Antibody Fv replacements against a KH domain-containing protein, mutant by mutant

The target is a KH domain-containing protein from Pentapetalae; the sequence may be one domain of it: MPLSRLPPPSAVEMVIPGHAVGKVMGKGGSNIDNIRKISGAAVDIIDSKSSRGDQIAIISGTQEQKRAAENLIQAFIMAT

Starting antibody Fv, heavy then light, each chain numbered sequentially: VH: QVQLQQSRAELARPGASVKMSCKASGYNISSYAIQWVKQRPGQALEWIGYILIYFDIKKNNQKFKDKATLTADKSSSTAYMQLSSLTSDDSAVYYCARDPPPLAYWGQGTTLTVSS VL: DIVLTQSPAILSVTPGDSVSLSCRASQSVSSKLHWYQQRSHESPRLLITYASSLESGIPSRFSGNGSGTDFTLNINSVETEDFGMYFCQQTGSKSLTFGGGTKLEIK

Here is the predicted structure of the unmutated complex.
Amino acid sequence: MPLSRLPPPSAVEMVIPGHAVGKVMGKGGSNIDNIRKISGAAVDIIDSKSSRGDQIAIISGTQEQKRAAENLIQAFIMAT
Amino acid sequence: QVQLQQSRAELARPGASVKMSCKASGYNISSYAIQWVKQRPGQALEWIGYILIYFDIKKNNQKFKDKATLTADKSSSTAYMQLSSLTSDDSAVYYCARDPPPLAYWGQGTTLTVSS
Amino acid sequence: DIVLTQSPAILSVTPGDSVSLSCRASQSVSSKLHWYQQRSHESPRLLITYASSLESGIPSRFSGNGSGTDFTLNINSVETEDFGMYFCQQTGSKSLTFGGGTKLEIK
């Protein structure tokens, strides 16, 4: 049986409105890369297939890492 | 412990500018925005805007876009708000605050008095 | 901008009374409405988030309810320390707004 630890908390899903995707990602992914670095969270961006161009952020990590990433992404969204 | 330490009270003349500060400590400062709020005596609170200290990300309430300029100094973990072209309507207490939870942590306020 | 209208503007009560304070939004904010207390010469203090979630350290005599446009803050058996201003605030839009407040004062 492999050594196991308590599973990390569930991933948080967060919708990024299509009009905010560019701001959240930044030129060449610079903003999203900094969000990953600063929060410590794993952040995956997937296409929601919405006609508005919305995307979904899948945020994994500790509870504190997820909270930090979510707050950063929200601040970028609100700045649009 | 989360702390937001604001600069001391200001007295200014009409037409001048003032710059006040909010020094943040006790949390992961780079991950959370600093909000700015105005309260004139006996009146409701007004949201001015927010800034992320460590990113070039900020937003002003449209009402304050020509009045308030939000900046930050990453090395000192300090947010600044400059108020320009002061009038008596700018006399108020100005708070900085932090989410989450929504506006849970508040500075002590900086009182600005603009007198002719 | 979403306008938050609080009523009444002034509530005069005796300690021990139970009261309800109203906050009405000009358009739905879902449950993204928050309540603050501000005593004279103090910074605001967060009481309730998301309409009904009581913040840590806040006495259980405070409660909140509502969704959409109509919200209520309840104070069961007002204590002398409860006098002051109460205001609501919404985060349902990109432009945060506050209600005009209700002053809770001693009769």

All structures and binding effects here are computed, not measured, and would need experiments to confirm them.

1. The first mutant carries one replacement, light Lys94 to Arg, in CDR-L3. In the starting design, light Lys94 hydrogen-bonds to target Thr80. The replacement is predicted to be neutral, so the starting design remains the best design so far. Light Arg94 only grazes target Met78 and Thr80. Both side chains are long and positively charged, which may be why so little changes.

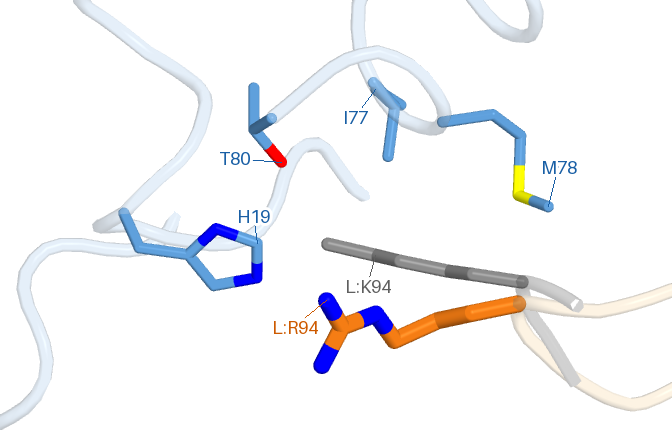
Close-up of light Lys94 to Arg, with the old side chain in gray, the new one in orange and target His19, Ile77, Met78 and Thr80 in blue. These views use one predicted model apiece and draw its polar contacts as dashes; the text follows the consensus of the predictions, so the two can differ.

2. Two heavy replacements come together: Tyr32 to Gln in CDR-H1 and Tyr50 to Ser in CDR-H2. Heavy Tyr32 hydrogen-bonds to target Glu64 and packs against target Asn71. Heavy Tyr50 uses its side chain to hydrogen-bond to the backbone of target Ala75 and Ala79, and also packs against target Ala75 and Met78. Computed binding goes down sharply, and the mutant is dropped. The model gives it no reliable placement, so there are no new contacts to read. Losing two large aromatic side chains at once is a likely cause, though the pair can't be separated.

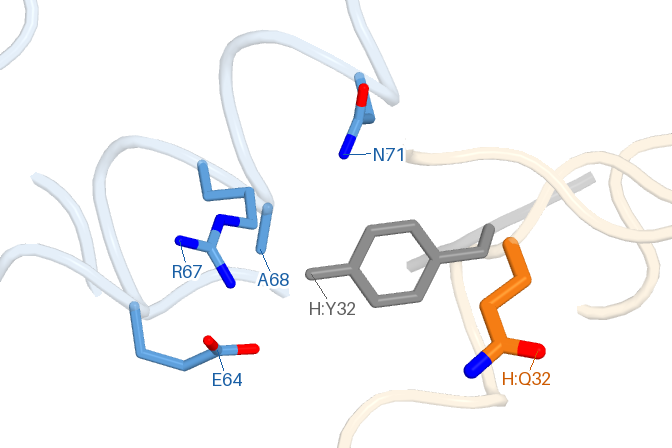
Close-up of heavy Tyr32 to Gln, with the mutant laid onto the earlier design's pose and target Glu64, Arg67, Ala68 and Asn71 shown.

3. This mutant has three heavy replacements: Tyr32 to His, Tyr50 to Met, and Pro100 to Asn in CDR-H3. The two tyrosines make the contacts just described, and heavy Pro100 packs against target Asn71. The predicted effect is neutral, and the best design so far doesn't change. Heavy His32 and Asn100 hold no steady contact, while heavy Met50 keeps only its packing on target Ala75. Nearby, heavy Tyr54 now packs on target Asn34, but heavy Phe55 leaves target Leu72. With this much contact lost, the contacts don't explain why the prediction holds level.

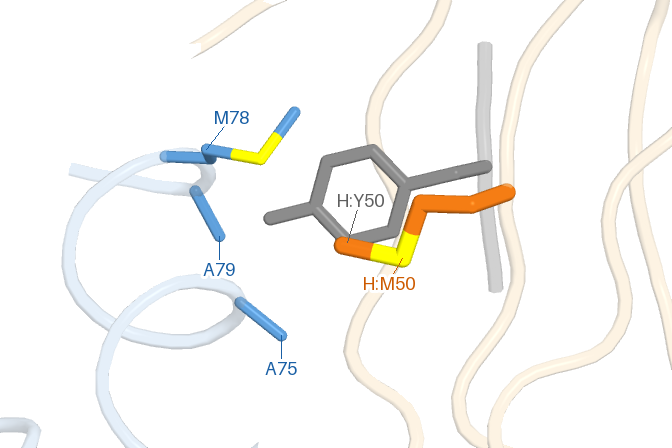
Close-up of heavy Tyr50 to Met, with target Ala75, Met78 and Ala79 shown.

4. Here heavy Pro100 to Ser is combined with light Lys94 to Arg. In the best design so far, heavy Pro100 packs on target Asn71 and light Lys94 hydrogen-bonds to target Thr80. The pair is predicted to be beneficial and is carried forward. The backbone of heavy Ser100 now hydrogen-bonds to target Arg67, and the side chain of light Arg94 hydrogen-bonds to the backbone of target Thr80. Since light Arg94 alone was neutral, the gain probably needs heavy Ser100, which brings a polar contact where there was only packing.

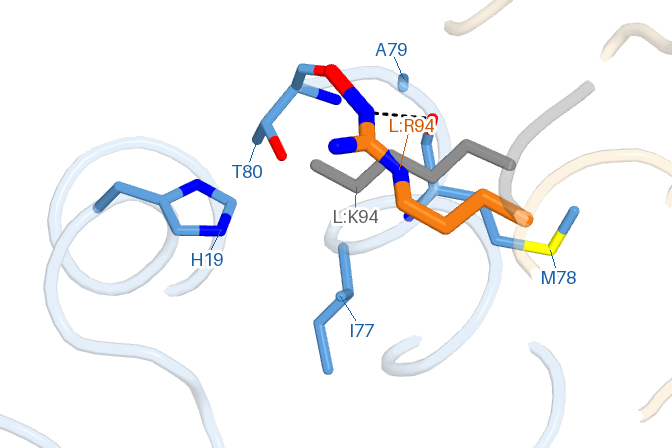
Close-up of light Lys94 to Arg, with target His19, Ile77, Met78, Ala79 and Thr80 shown.

5. Three replacements are made: heavy Ser100 to Gly, heavy Pro101 to Arg and light Ser93 to Gly. Heavy Ser100 has its backbone hydrogen bond to target Arg67, heavy Pro101 just brushes target Arg67 and Asn71, and light Ser93 has no steady contact. This mutant is expected to be a stronger binder, and it becomes the best design so far. Heavy Arg101 forms a salt bridge with target Glu70. Heavy Gly100 is left skimming target Asn71, and light Gly93 still touches nothing steadily. The new pairing of opposite charges is the likeliest source of the gain, but the three were never tested apart.

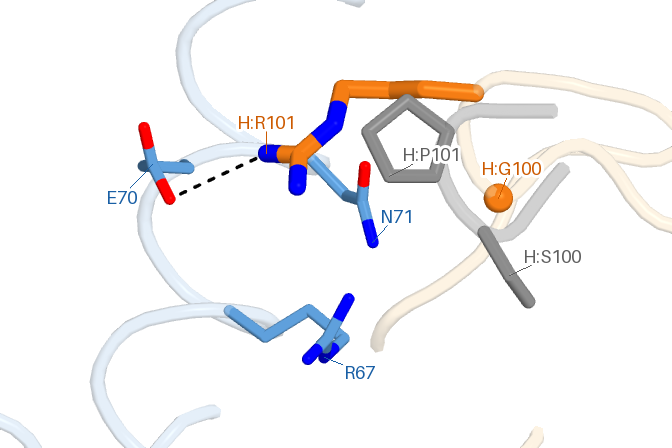
Close-up of heavy Pro101 to Arg and heavy Ser100 to Gly, with target Arg67, Glu70 and Asn71 shown.

6. Heavy Tyr32 to His is now tried alone. In the best design so far, heavy Tyr32 packs on target Asn71. The replacement is predicted to be deleterious and isn't kept. Heavy His32 finds no steady contact. Around it, heavy Ser31 leaves target Ala68, heavy Leu52 leaves target Ala75 and heavy Phe55 leaves target Leu72. New packing of heavy Tyr54 on target Asn34, heavy Phe55 on target Asn31 and heavy Arg101 on target Asn71 doesn't make up for it. Histidine is smaller than tyrosine, which may be why it loses its hold here.

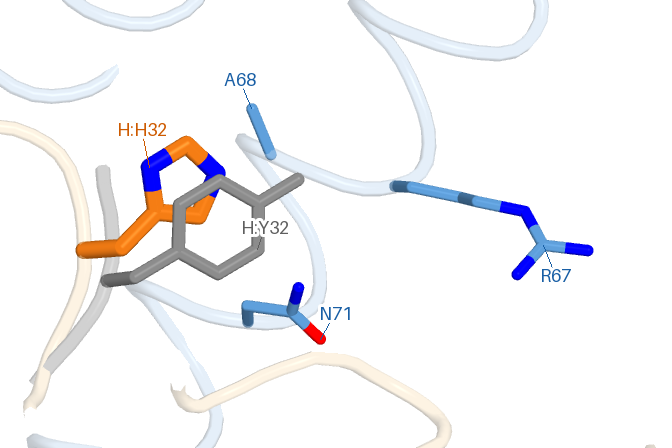
Close-up of heavy Tyr32 to His, with target Arg67, Ala68 and Asn71 shown.

7. The next mutant pairs heavy Leu52 to Phe in CDR-H2 with heavy Arg101 to Tyr in CDR-H3. Heavy Leu52 packs on target Leu72, Ala75 and Phe76, while heavy Arg101 holds its salt bridge with target Glu70. Together they are expected to hurt binding badly, and the best design so far stays in place. No trustworthy pose comes out, so the new contacts are unknown. Tyrosine has no positive charge to offer target Glu70, a plausible part of the loss, but the share due to heavy Phe52 can't be told.

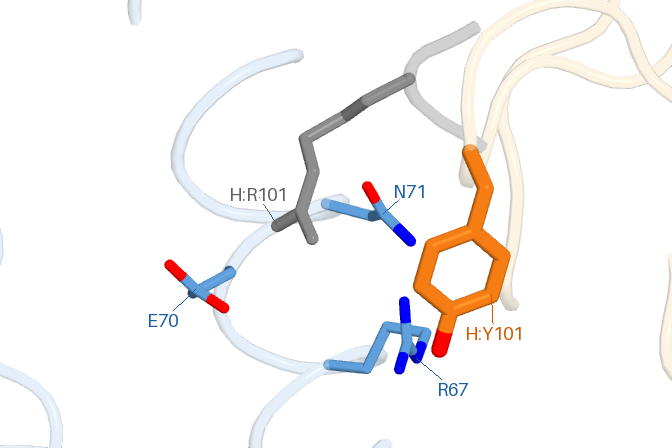
Close-up of heavy Arg101 to Tyr, with the mutant laid onto the earlier design's pose and target Arg67, Glu70 and Asn71 shown.

8. Heavy Phe55 to Ile is a single replacement in CDR-H2. Heavy Phe55 sits among target Asn34, Ile35, Ile38, Leu72 and Phe76. Computed binding stays about level, so the mutant isn't carried forward. Heavy Ile55 keeps its packing on target Ile38 and Phe76 but loses the other three. Isoleucine is smaller yet still hydrophobic, which probably suits this greasy patch well enough.

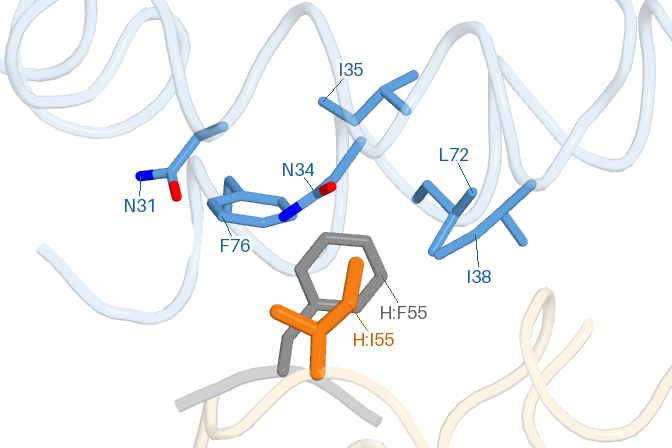
Close-up of heavy Phe55 to Ile, with target Asn31, Asn34, Ile35, Ile38, Leu72 and Phe76 shown.

9. Three heavy replacements arrive together: Ser31 to Ile, Tyr50 to Gly and Leu52 to Val. Heavy Ser31 packs on target Ala68 and Leu72, heavy Tyr50 hydrogen-bonds to the backbone of target Ala75 and Ala79, and heavy Leu52 packs on target Leu72, Ala75 and Phe76. The predicted effect is strongly negative, and the mutant is set aside. Heavy Ile31 packs on target Ile38 and Ala68, but heavy Gly50 touches nothing steadily and heavy Val52 only skims target Leu72 and Ala75. Heavy Lys59 also loses its contacts with target Met78 and Ala79. Glycine has no side chain to replace tyrosine's contacts, a likely contributor among three.

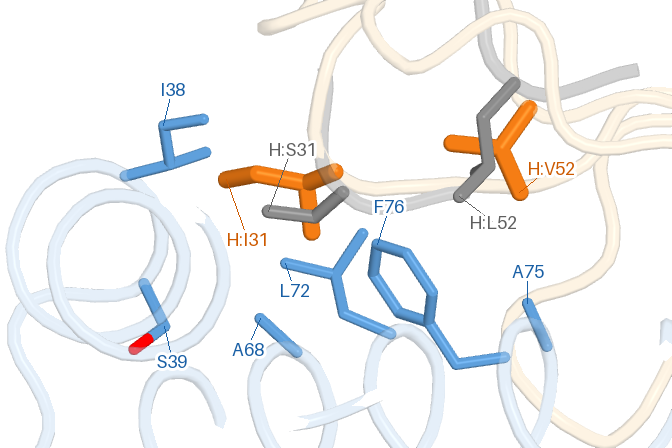
Close-up of heavy Ser31 to Ile and heavy Leu52 to Val, with target Ile38, Ser39, Ala68, Leu72, Ala75 and Phe76 shown.

10. Heavy Ala104 to Asp is a lone replacement in CDR-H3, at a position with no steady target contact. It is predicted to be beneficial and joins the best design so far. Heavy Asp104 forms a salt bridge with target Arg67. The backbone of heavy Gly100 also hydrogen-bonds to target Arg67, and heavy Arg101 packs on target Asn71. One change is unfavorable: heavy Arg98 now lies close to target Arg67, like charge near like. The attraction between aspartate and arginine presumably outweighs it.

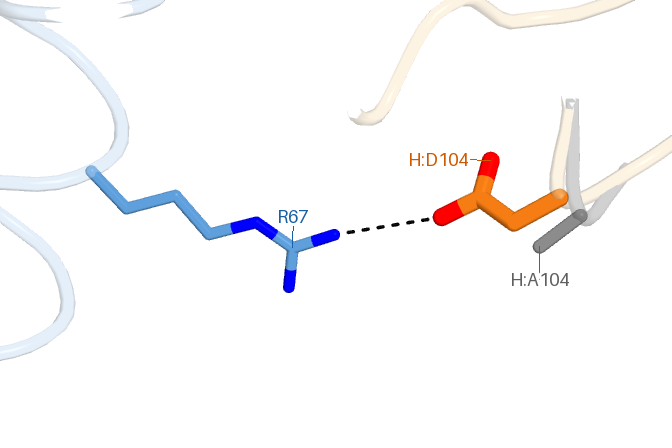
Close-up of heavy Ala104 to Asp, with target Arg67 shown.

11. This mutant combines heavy Ser31 to Lys with light Lys32 to Tyr in CDR-L1. Heavy Ser31 packs on target Ala68, while light Lys32 has no steady contact. The pair is expected to be a weaker binder, and the best design so far is unchanged. Heavy Lys31 packs on target Ile38 and Ala68, light Tyr32 makes no steady contact, and heavy Arg98 is no longer crowding target Arg67. On paper the contacts look no poorer, so they don't explain the drop.

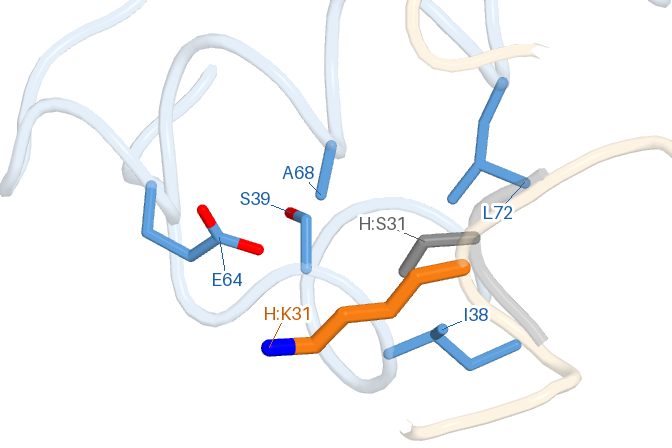
Close-up of heavy Ser31 to Lys, with target Ile38, Ser39, Glu64, Ala68 and Leu72 shown.

12. Heavy Tyr32 to Phe is tried alone. In the best design so far, heavy Tyr32 hydrogen-bonds to target Glu64 and packs on target Asn71. Computed binding goes down, and the replacement isn't adopted. Heavy Phe32 still packs on target Asn71, but the hydrogen bond is gone. Phenylalanine is tyrosine without the hydroxyl, so that lost polar contact is the natural suspect.

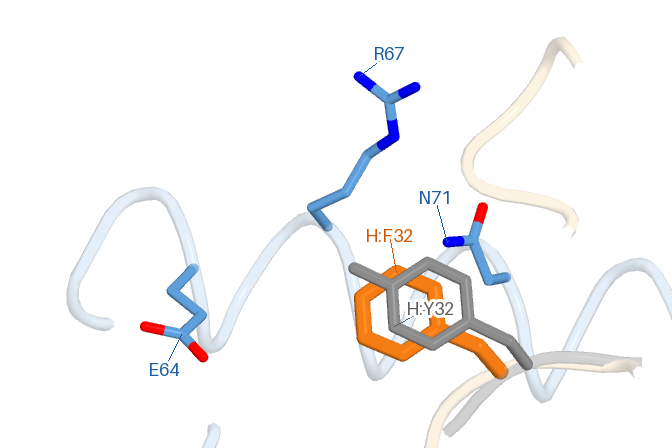
Close-up of heavy Tyr32 to Phe, with target Glu64, Arg67 and Asn71 shown.

13. Two more heavy replacements are paired: Ser30 to Thr in CDR-H1 and Arg101 to Ser in CDR-H3. Heavy Ser30 packs on target Ile38, and heavy Arg101 on target Glu70 and Asn71. The mutant is predicted to be much weaker and goes no further. Heavy Thr30 just grazes target Ile38 and Leu72, and heavy Ser101 barely reaches target Asn71. Heavy Ser31 also leaves target Ala68, and the backbone of heavy Gly100 loses its hydrogen bond to target Arg67. Serine is short and uncharged, a poor stand-in for arginine beside target Glu70, though heavy Thr30 may share the blame.

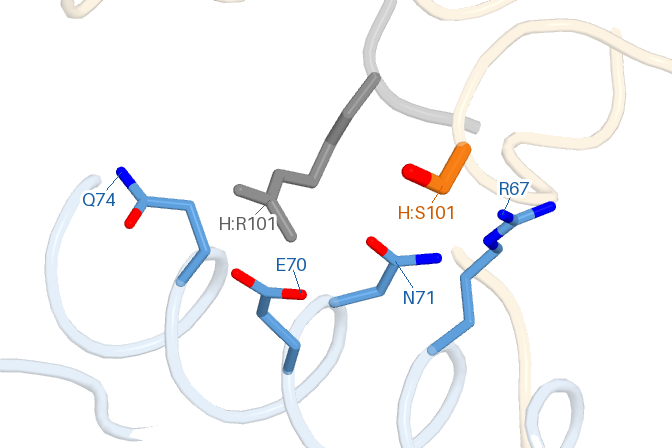
Close-up of heavy Arg101 to Ser, with target Arg67, Glu70, Asn71 and Gln74 shown.

14. Heavy Tyr32 to Phe returns, now alongside light Lys32 to Tyr. Heavy Tyr32 has its hydrogen bond to target Glu64 and its packing on target Asn71; light Lys32 has no steady contact. The combination is expected to help, and it becomes the best design so far. Heavy Phe32 now packs on target Glu64, Arg67 and Ala68, and light Tyr32 lightly touches target Glu13, Met14 and Glu70. The side chain of heavy Ser31 hydrogen-bonds to the backbone of target Ile38, and the backbones of heavy Ser31 and Ala33 both hydrogen-bond to target Asn71. Some packing by heavy Ser31, Leu52 and Phe55 is lost. Since heavy Phe32 alone was unfavorable, light Tyr32 seems to be what makes it work.

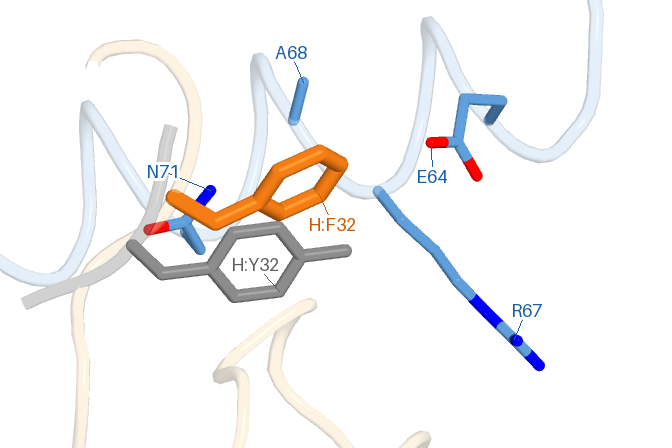
Close-up of heavy Tyr32 to Phe, with target Glu64, Arg67, Ala68 and Asn71 shown.

15. Heavy Ser31 to Lys is now a single replacement. Heavy Ser31 bonds through its side chain to the backbone of target Ile38 and through its own backbone to target Asn71. The predicted effect is strongly negative, and the best design so far stands. Heavy Lys31 packs on target Ile38 and Ala68, but both hydrogen bonds go, as does the one from the backbone of heavy Ala33 to target Asn71. Heavy Phe32 also leaves target Glu64 and Ala68. A few contacts appear elsewhere, from heavy Phe55, Gly100 and Arg101. Lysine is probably too large for a spot that suits a small polar residue.

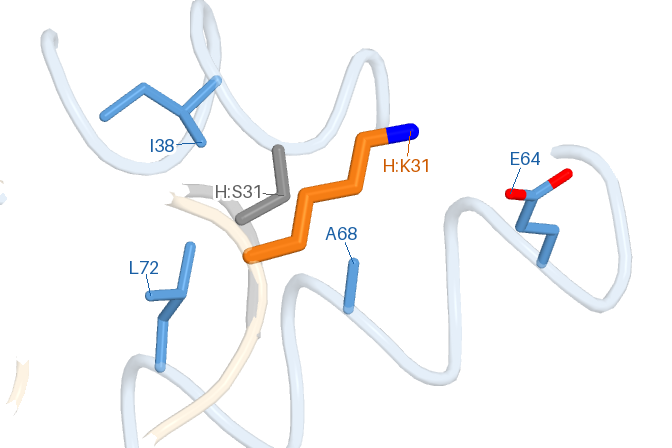
Close-up of heavy Ser31 to Lys, with target Ile38, Glu64, Ala68 and Leu72 shown.

16. Heavy Ser30 to Glu is combined with heavy Asp99 to Leu in CDR-H3. Heavy Ser30 only skims target Ile38 and Leu72, while the backbone of heavy Asp99 hydrogen-bonds to target Asn71. Binding is predicted to fall steeply, and neither replacement is kept. Heavy Glu30 touches the same two residues as lightly as before, and heavy Leu99 keeps the backbone hydrogen bond. Nearby, heavy Ser31 and Ala33 lose hydrogen bonds to target Ile38 and Asn71, while heavy Phe32, Phe55 and Lys59 pick up some packing. These mixed shifts don't clearly account for so large a drop.

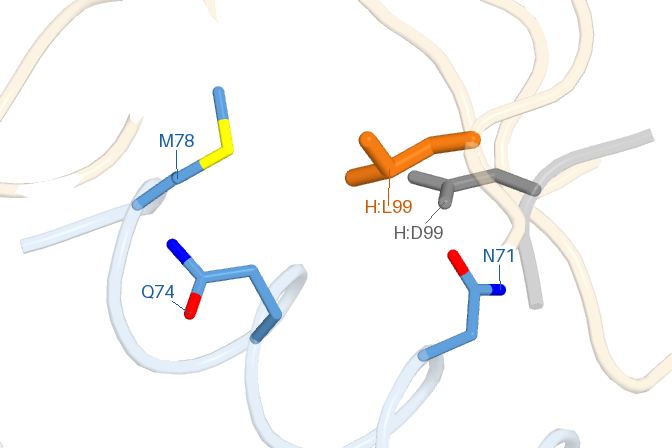
Close-up of heavy Asp99 to Leu, with target Asn71, Gln74 and Met78 shown.

17. Two CDR-H2 replacements are made, heavy Tyr54 to Phe and heavy Ile57 to Leu. Heavy Tyr54 hydrogen-bonds to target Asn34 and packs on target Asn34 and Ile38; heavy Ile57 packs on target Phe76. The pair is predicted to be neutral, so the best design so far is retained. Heavy Phe54 keeps the packing without the hydrogen bond, and heavy Leu57 packs on target Ala75 and Phe76. Heavy Tyr50 loses its hydrogen bond to the backbone of target Ala79. Both new side chains are still bulky and hydrophobic, which may offset the lost polar contacts.

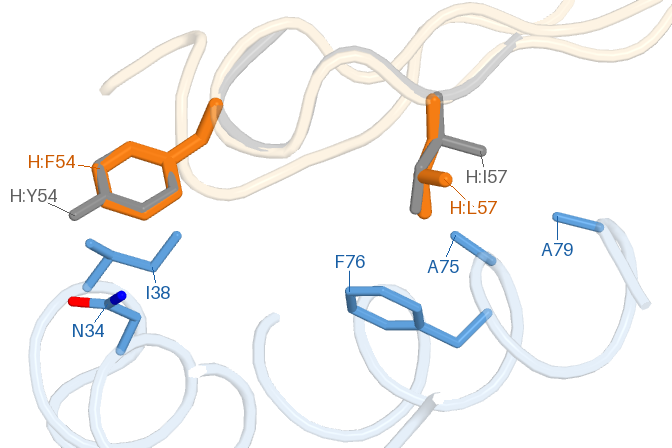
Close-up of heavy Tyr54 to Phe and heavy Ile57 to Leu, with target Asn34, Ile38, Ala75, Phe76 and Ala79 shown.

18. Heavy Ser31 to Lys is paired with heavy Ala33 to Ser, both in CDR-H1. Heavy Ser31 bonds to target Ile38 and Asn71 as before, and the backbone of heavy Ala33 hydrogen-bonds to target Asn71. The mutant is expected to be a far weaker binder and is rejected. Heavy Lys31 packs only on target Ala68, and heavy Ser33 has no steady contact. Heavy Tyr54 also loses its hydrogen bond to target Asn34, while heavy Phe32, Phe55 and Lys59 gain some packing. Heavy Lys31 did similar harm alone, so its size is again a likely cause, and the effect of heavy Ser33 stays open.

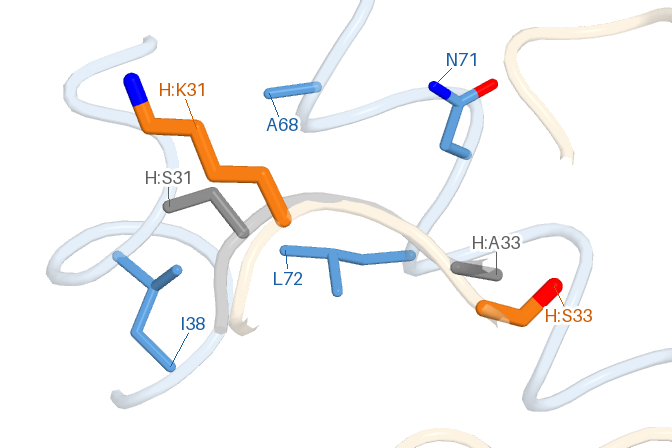
Close-up of heavy Ser31 to Lys and heavy Ala33 to Ser, with target Ile38, Ala68, Asn71 and Leu72 shown.

The overall best is the mutant from paragraph 14, predicted to bind far more strongly than the starting design: VH: QVQLQQSRAELARPGASVKMSCKASGYNISSFAIQWVKQRPGQALEWIGYILIYFDIKKNNQKFKDKATLTADKSSSTAYMQLSSLTSDDSAVYYCARDGRPLDYWGQGTTLTVSS VL: DIVLTQSPAILSVTPGDSVSLSCRASQSVSSYLHWYQQRSHESPRLLITYASSLESGIPSRFSGNGSGTDFTLNINSVETEDFGMYFCQQTGGRSLTFGGGTKLEIK

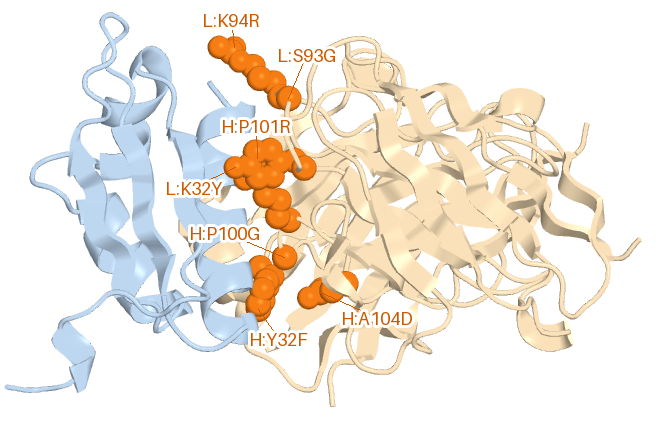
The whole final complex, with the target in pale blue, the antibody in pale orange and the side chains that differ from the start as orange spheres.

What the predictions favor is a greasy center with charged pairs beside it. In CDR-H2, heavy 52, 54, 55 and 57 want hydrophobic or aromatic side chains against target Ile38, Leu72 and Phe76. Positions 54, 55 and 57 tolerate similar replacements, while heavy 52 changed only in mutants that fared badly with other edits. Heavy Tyr50 is worth keeping for its bonds to the target backbone: Ser and Gly appear only in much weaker mutants, though Met appears in a neutral one.

In CDR-H1, keep heavy 31 small and polar; Lys is predicted to hurt there even alone. Heavy 32 favors an aromatic ring, with Phe paying off only beside light Tyr32. In CDR-H3, put a positive charge at heavy 101 to face target Glu70 and a negative one at heavy 104 to face target Arg67. The case for Asp104 is cleaner, since it was tested alone. Light 94 suits a long, positively charged side chain near target Thr80, with little to choose between Lys and Arg on their own. Avoid bulk at heavy 31 and the loss of charge at heavy 101, and treat heavy 30, 33 and 99 as unsettled.